# Shaping a minibinder for Hsp70-Hsp90 organising protein

A phenylalanine stands at one end of a mostly helical site on the Hsp70-Hsp90 organising protein of Aphanomyces astaci, with a mix of polar and nonpolar side chains stretching away from it. Our starting design, an 89-residue minibinder, meets this surface with three helices and a loop.

The target sequence is: MLPDTTGALAATVFISTEMSSTTKTKAEAKKNEGNEFFKKGKFAEAIEKYSDAITLDPTNHVYYSNRSAAFLGQLHYQDAADDGEKCVTLNPQFVKGYHRYALGLKGIKQYAKALEVLKAGQKVDFDNKDLNRLINEIEPLLAKVEHARRSGLNPSEQLKEQGNDLFKAASFEKAIEVYGEAINACEKDNSPVAISCYNNRAACHQQLSNFSAVIRDCSHVLEYDVRPN

The starting binder is: SLEDLLKKAKEAAQDPEKQREYAEAVEANFKGDLSDPNFSKMSRIMIVFRLSKAFLMVAEQYEKSGGSDKEVEKYDKLLEEIEKLRDKI

This is the structural model for those sequences.
């Protein structure tokens, strides 16, 4: 029969529980101090206190959410996005974390990713007014950036982009036709646009089980990829 | 041999590092990052994975065909063309 280890084990669990509870109480106190600075617009001081809370309890998503908001107040968008991401990783059900993350991403002009994050947040709270407002703000920004980028493309590049849209929509037969048009608009079969279109057309053919066409398009890419111009 | 090529194709398709490289190449291609100095390498990665998948699908259809003379000749020719293409890599 083992020695009286029951009492020692119970004392160890009790001490561990008390220390953890005290540490979490200290972390909450630091968060409250950060909140007082945040209310006064003292974002640098707020960040310091939220960081202290995170050091004491690194798994509490609320501390990252609060620090993200303070980083947004400083226009430190990358740091805000990083803390927003950590927040949603720690608690995927915390809708405010998606909003923080997307605000940071918007600030660094990663509009497509910001929309992806917001739509993930809508799966948690699909009628959230803050998420919907931010989506409505970001969608036209993304559209404007994409319009400007595509307007600067030459005709073969524009056709490639149209083929890519059809591919993403699983319209593989139509995508094959458009990629062919893009290739024909290229002055040379070995241009980066032509090679990309052959690769993408091969992917379409593979989805349709057109194996001879897969081989033909792959052969085009290999011929130009290993032979200098 | 066909058996050796099928084994290589299955190993490449199941390799998580190769799958990650393929996913990266596909994403870069759709984003239009054609100025990437690794563009040629990315194209080869896509081709290797496409050829591996084509081999697997051809082999599966070859087994299902039951060995009819016309189907056997069709798939043998496709596999020969794929092997010839892979020899250029």
């Amino acid at each position: 029969m083992l020695p009286d280890t029951t009492g020692a084990l119970a004392a160890t669990v009790f001490i561990s529980t008390e220390m953890s509870s005290t540490t979490k109480t200290k972390a909450e106190a630091k968060k409250n101090e950060g909140n007082e600075f945040f209310k006064k617009g003292k974002f640098a001081e707020a960040i310091e206190k939220y960081s202290d809370a995170i050091t004491l309890d690194p798994t509490n998503h609320v501390y990252y959410s609060n620090r993200s908001a303070a980083f947004l107040g400083q226009l430190h968008y990358q740091d805000a996005a990083d803390d927003g991401e950590k927040c949603v990783t720690l608690n995927p059900q915390f809708v405010k974390g998606y909003h923080r993350y997307a605000l940071g991403l918007k600030g660094i002009k990663q509009y497509a990713k910001a929309l992806e994050v917001l739509k993930a947040g809508q799966k948690v709270d699909f009628d959230n007014k803050d998420l919907n407002r931010l989506i409505n703000e970001i969608e036209p920004l993304l559209a404007k950036v994409e319009h400007a980028r595509r307007s600067g493309l030459n005709p073969s590049e524009q056709l490639k982009e149209q083929g890519n849209d059809l591919f993403k929509a699983a319209s593989f037969e139509k995508a094959i036709e458009v990629y062919g048009e893009a290739i024909n608009a290229c002055e040379k079969d070995n241009s980066p646009v032509a090679i990309s279109c052959y690769n993408n057309r091969a992917a379409c053919h593979q989805q349709l089980s057109n194996f001879s066409a897969v081989i033909r398009d792959c052969s085009h890419v290999l011929e130009y990829d290993v032979r200098p111009n | 041999s066909l058996e050796d090529l099928l084994k290589k194709a299955k190993e490449a398709a199941q390799d998580p590092e190769k799958q990650r490289e393929y996913a990266e190449a596909v994403e870069a291609n759709f984003k239009g990052d054609l100025s990437d100095p690794n563009f040629s390498k990315m194209s080869r990665i896509m081709i290797v994975f496409r050829l591996s998948k084509a081999f697997l699908m051809v082999a599966e259809q070859y087994e299902k065909s039951g060995g009819s003379d016309k189907e056997v000749e069709k798939y043998d020719k496709l596999l020969e063309e794929i092997e010839k293409l892979r020899d250029k890599i």

The structures and binding effects described here are a prediction model's best guesses, and none has been measured. Each candidate mutates the parent sequence, meaning the best design so far. Residues numbered up to 89 are the binder's, and all higher numbers are the target's.

1. Should R44L be considered a gain-of-binding mutation? R44, on binder helix 3, only grazes the target's D225. No, it is predicted to lose binding, and the candidate has no reliable placement on the target. Leucine removes a positive charge near an acidic residue, so that attraction may matter more than the light contact suggests.

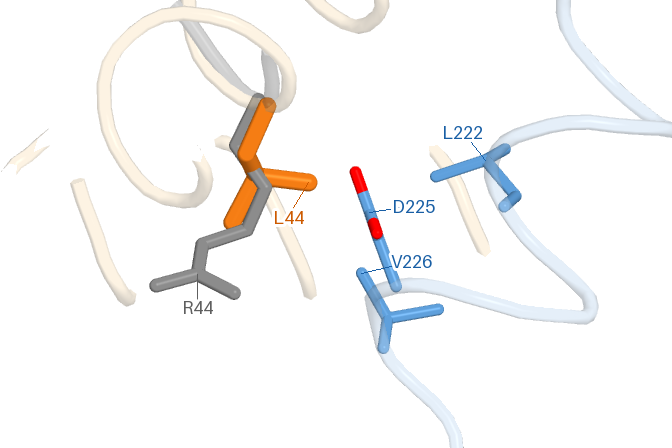
R44L near target L222, D225 and V226, with the old side chain gray, the new one orange and target residues blue. Here and below, any dashes link polar atoms that lie close in one sampled model; some don't hold up in repeat predictions, and the text doesn't count them.

2. Would L85W outcompete the parent sequence for the target? L85, on helix 4, rests against S219 and L222. No, it would be expected to lose. No convincing bound arrangement emerges, perhaps because tryptophan's broad, rigid rings fit poorly where leucine meets the target helix.

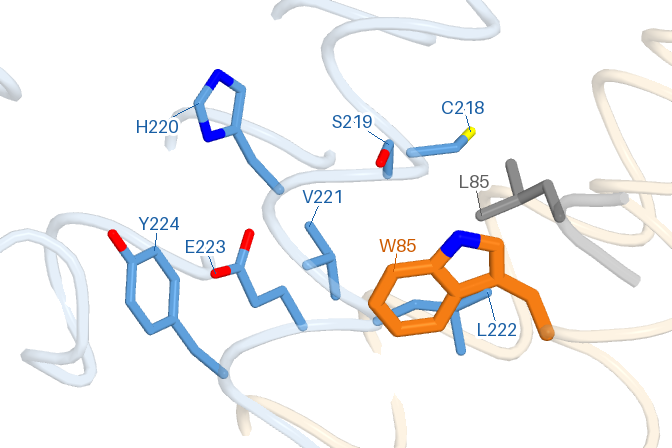
L85W laid onto the parent's pose, beside target C218, S219 and L222.

3. True or false: I82L with L85F makes a weaker binder? In helix 4, I82 touches I215, while L85 touches S219 and L222. True, predicted binding weakens, and the binder's position becomes uncertain. Both mutations keep the surface hydrophobic, which points to shape as the problem, although either could be responsible.

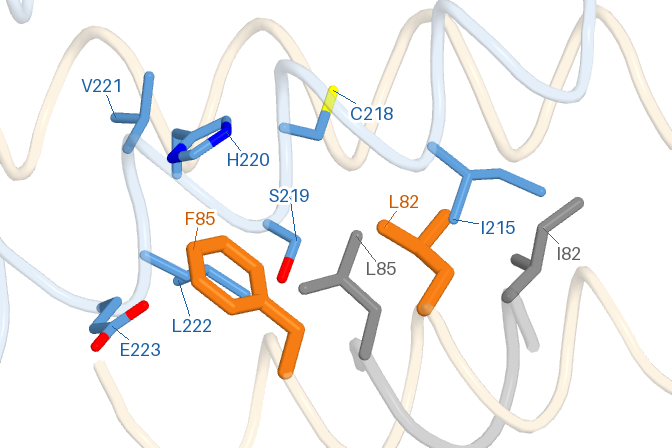
I82L and L85F laid onto the parent's pose, beside target I215, S219 and L222.

4. Do V58I and Q61R make the binder bind better? Both sit on helix 3 by the target's phenylalanine, F211, which V58 presses against and Q61 only brushes. Yes, predicted binding goes up, and this becomes the parent sequence. I58 keeps its contact, while R61 lies against the ring and hydrogen bonds to S209. Elsewhere, L85 gains contact with I215. Arginine's long stem and polar tip seem suited to a ring beside a serine, but the two mutations' shares cannot be separated.

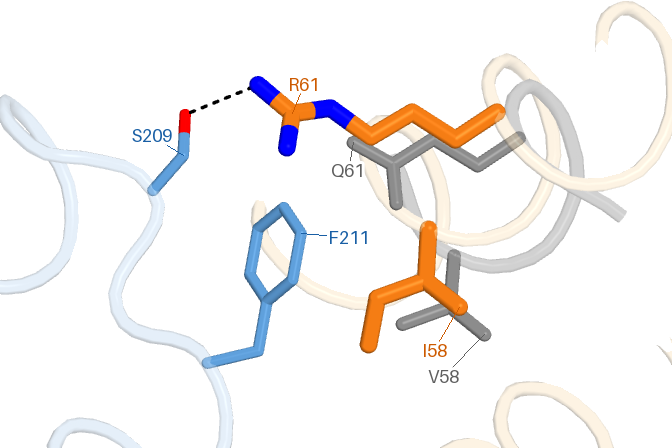
V58I and Q61R with target S209 and F211.

5. Does M46D with I58T count as a gain of binding? On helix 3, M46 lies against N199 and I58 against F211. No, the predicted loss is large, leaving no trustworthy complex to inspect. Both mutations replace hydrophobic side chains with smaller polar ones, probably sacrificing packing and making these positions costlier to shield from water.

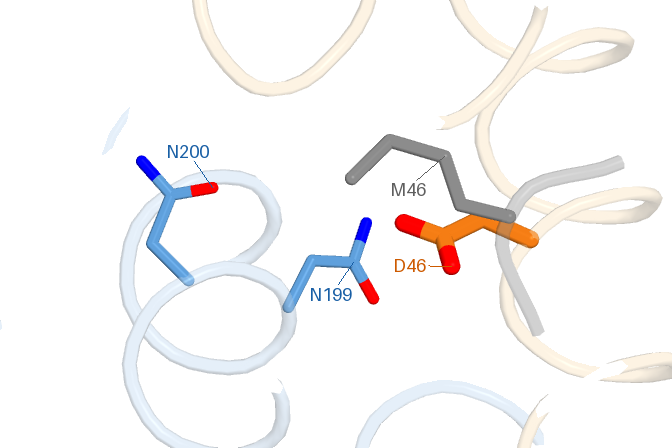
M46D with target N199 and N200.

6. Would R61W beat the parent sequence to the target? R61 hydrogen bonds to S209 and leans on F211. No, it is predicted to lose by a wide margin. W61 makes no lasting target contact, and a hydrogen bond from binder S43 to N199 also disappears. Pairing two aromatic side chains sounds attractive, but tryptophan apparently cannot reproduce arginine's flexible reach.

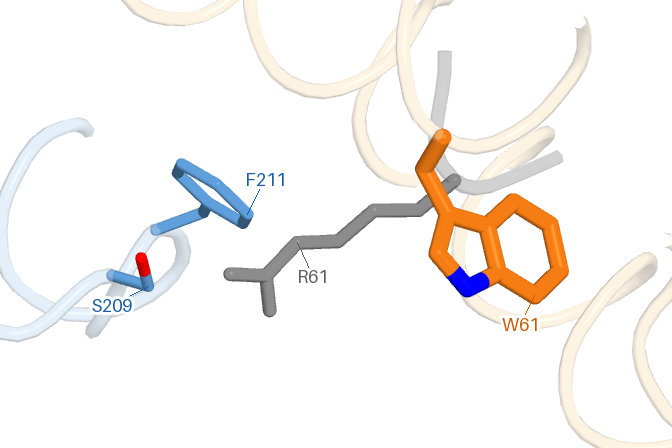
R61W with target S209 and F211.

7. Is it true that V26M with M46I weakens the binder? V26, on helix 2, has no consistent target contact, and M46 touches N199. No, the modelled binding strengthens, and both mutations join the parent sequence. M26 just reaches N200 and A203, I46 stays against N199, and binder S40 loses its hydrogen bond to D225. These small changes do not readily explain the gain.

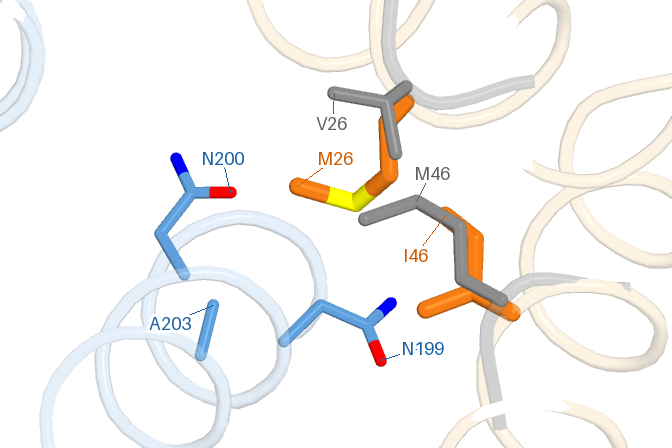
V26M and M46I with target N199, N200 and A203.

8. Do N29D and K88E improve binding? N29, on helix 2, sits against S196 and hydrogen bonds to it and N200, while K88, on helix 4, touches L222. No, predicted binding is far worse. D29 keeps only the S196 bond, and E88 scarcely reaches L222. Asparagine's side chain can both donate and accept hydrogen bonds, whereas aspartate's only accepts. That difference, or the negative charge both mutations bring, may be the cause.

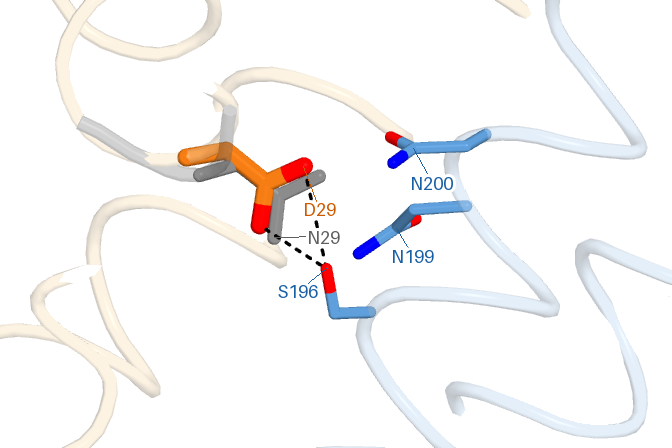
N29D with target S196, N199 and N200.

9. Should R50I be called a gain-of-binding mutation? In the parent sequence, R50 on helix 3 lies against A202, A203, V214 and C218. Yes, it gains binding in the prediction and is carried forward. I50 touches A202, A203 and Q206. Elsewhere, M26 meets F167 and N29 adds backbone-mediated hydrogen bonds with K160 and S196, although L78 leaves S212. This largely nonpolar patch probably accommodates a compact hydrophobic residue more easily than a long charged one, which may also let helix 2 settle.

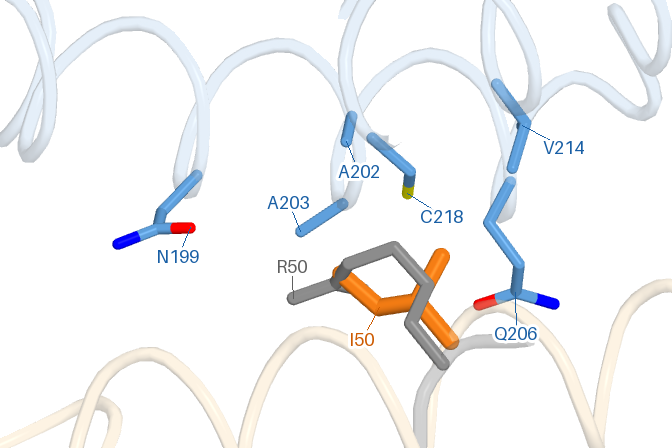
R50I with target A202, A203, Q206, V214 and C218.

10. Would S43T with M57E outcompete the parent sequence? On helix 3, S43 hydrogen bonds to N199, and M57 contacts Q206, S209 and F211. Plausibly not; they are predicted to be evenly matched, so the parent stays. T43 only skims its neighbours, while E57 hydrogen bonds to S209 and still touches F211. Binder A54 loses F211, and N29 loses its bond to the S196 backbone. Gains and losses may cancel.

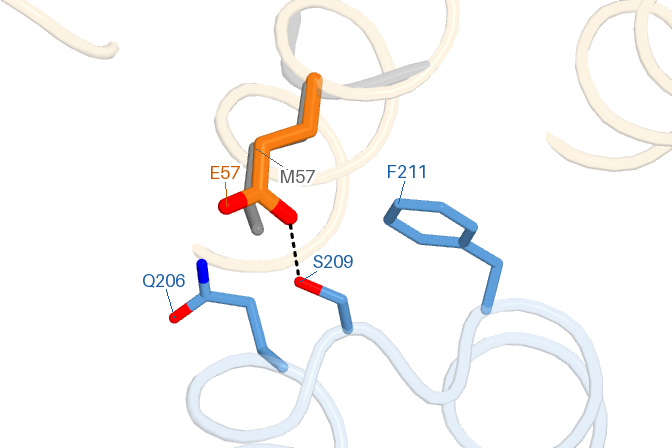
M57E with target Q206, S209 and F211.

11. True or false: L78Q with E81Q weakens binding? These helix 4 residues touch F211 and I215, respectively. False; computed binding barely shifts, and neither is kept. Q78 hydrogen bonds to S212, both glutamines contact I215, and A54 parts from F211. The new polar bond may make up for reduced packing around the ring.

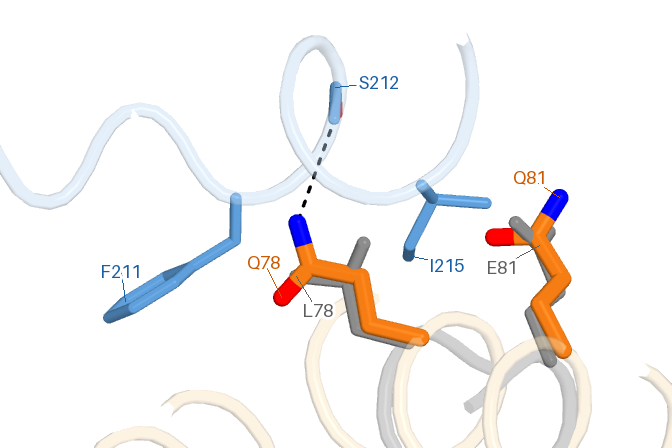
L78Q and E81Q with target F211, S212 and I215.

12. Do K64A and E81Q help the binder hold the target? K64, on helix 3, makes no regular contact, and E81 rests on I215. No, predicted binding stays about the same, and the parent sequence stands. A64 is likewise out of contact, and Q81 still meets I215. That packing probably uses the carbon stem common to glutamate and glutamine.

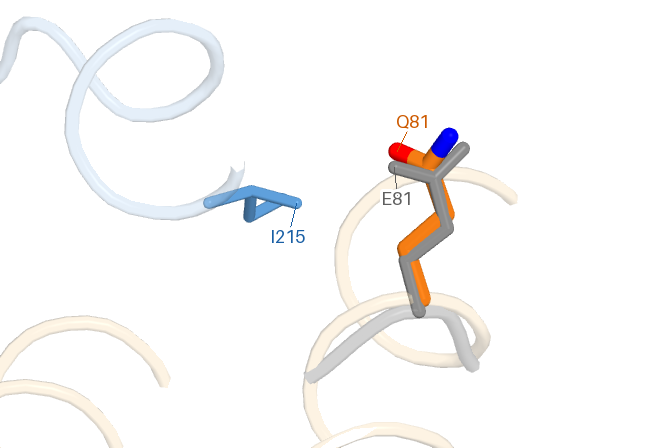
E81Q with target I215.

13. Is F39L a gain-of-binding mutation? F39, early in helix 3, nestles against P192 and I195. No, predicted binding falls sharply, and the candidate finds no dependable docking position. Leucine is also hydrophobic, so the size and flat face of phenylalanine are probably what count. Aromatic rings often pack well against proline.

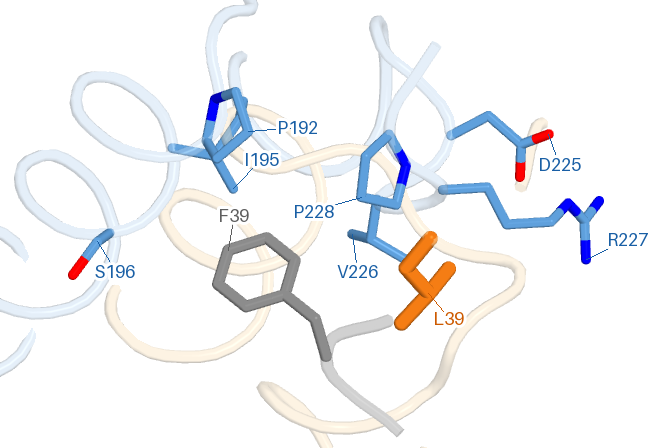
F39L laid onto the parent's pose, beside target P192 and I195.

14. Would I46L with L85H win against the parent sequence? I46 touches N199, and L85 spans I215, S219 and L222. No, it is expected to lose heavily. L46 retains N199, while H85 hydrogen bonds to S219 and keeps L222 but gives up I215. Binder I50 gains C218, but N29, M57 and I89 lose links to K160, S209 and L222, respectively. The result fits a dislike of rings at position 85, though I46L may contribute.

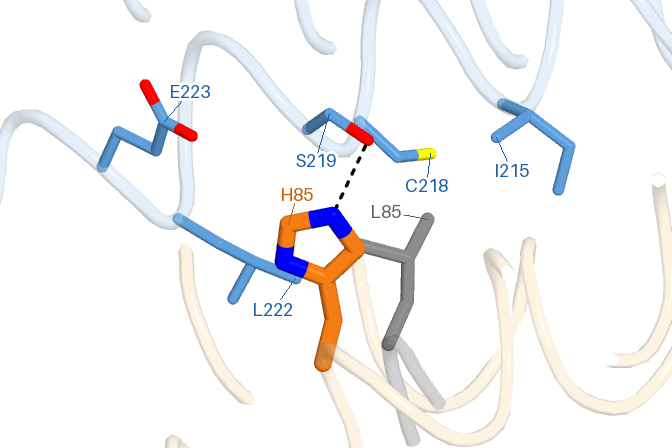
L85H with target I215, S219 and L222.

15. Is it true that M57E alone makes a weaker binder? M57 lies across Q206, S209 and F211. No, predicted binding hardly moves, and methionine stays. E57 hydrogen bonds to Q206 and S209 and keeps F211, while A54 again loses the ring. This mixed patch seems to accept polar bonds and nonpolar packing about equally.

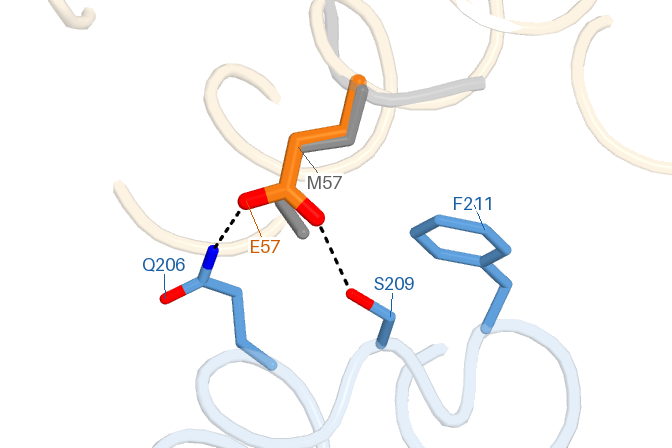
M57E beside target Q206, S209 and F211.

16. Does S40D make the binder bind better? S40, on helix 3, is only lightly in touch with D225. No, modelled binding is about level, so the mutation is set aside. D40 contacts R227, but binder R44 loses its salt bridge to D225, possibly an even trade along this charged target loop.

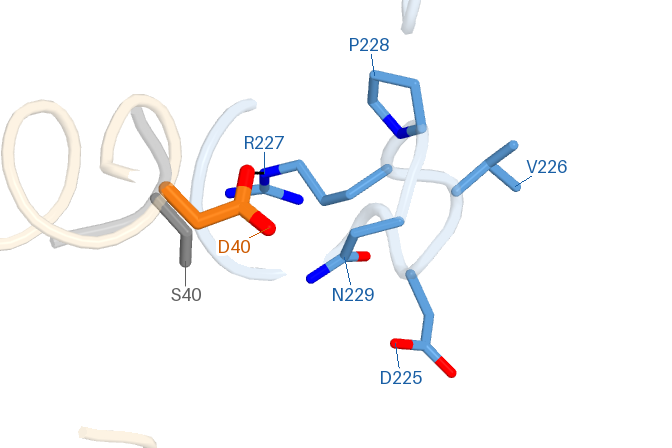
S40D with target D225, V226 and R227.

17. Should I50L with M57E be considered a gain of binding? I50 touches A202, A203 and Q206, and M57 touches Q206, S209 and F211. No, the prediction is neutral, and the parent sequence remains. L50 keeps those contacts and adds C218, while E57 bonds to Q206 and S209 and retains F211. Helix 2 gains contacts through M26 and N29, but the R44 salt bridge and A54's contact with F211 go. Either branched hydrophobic residue appears to suit position 50.

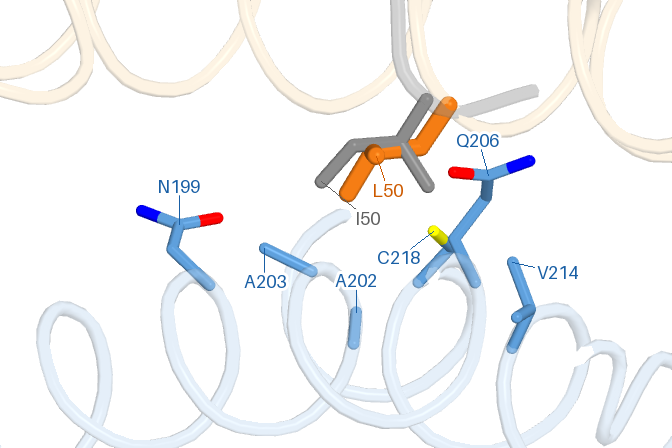
I50L with target A202, A203, Q206 and C218.

The best design is candidate 9, which carries V26M, M46I, R50I, V58I and Q61R. It is predicted to bind far better than the start, with a confidently modelled interface.

Its sequence is: SLEDLLKKAKEAAQDPEKQREYAEAMEANFKGDLSDPNFSKMSRIIIVFILSKAFLMIAERYEKSGGSDKEVEKYDKLLEEIEKLRDKI

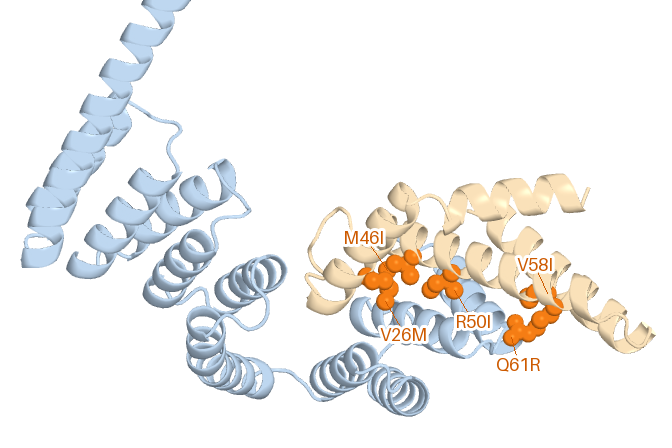
The final complex, with the target pale blue, the binder pale orange and side chains that differ from the start as orange spheres.

The predictions favor a hydrophobic stripe along binder helix 3, with polar contacts toward its ends. The stripe runs from an aromatic F39 against target P192 and I195, through I46 on N199 and I47 on C218, V221 and L222, to a branched nonpolar residue at 50 over A202 and A203, and I58 on F211. Arginine is favored at 44, opposite D225, and at 61, reaching both S209 and F211. On the flanking helices, N29 offers an amide to S196 and N200, the untested F30 covers F167, and leucine at 85 fits against I215, S219 and L222.

The same predictions argue against shrinking F39, making position 44 hydrophobic, or placing bulky rings at 61 or 85. Aspartate at 29 or 46, threonine at 58 and glutamate at 88 are also suspect, though each appears only alongside another mutation. Positions 40, 43, 57, 64, 78 and 81 tolerate the mutations tried, but new hydrogen bonds at 57 and 78 bring no net gain in predicted binding.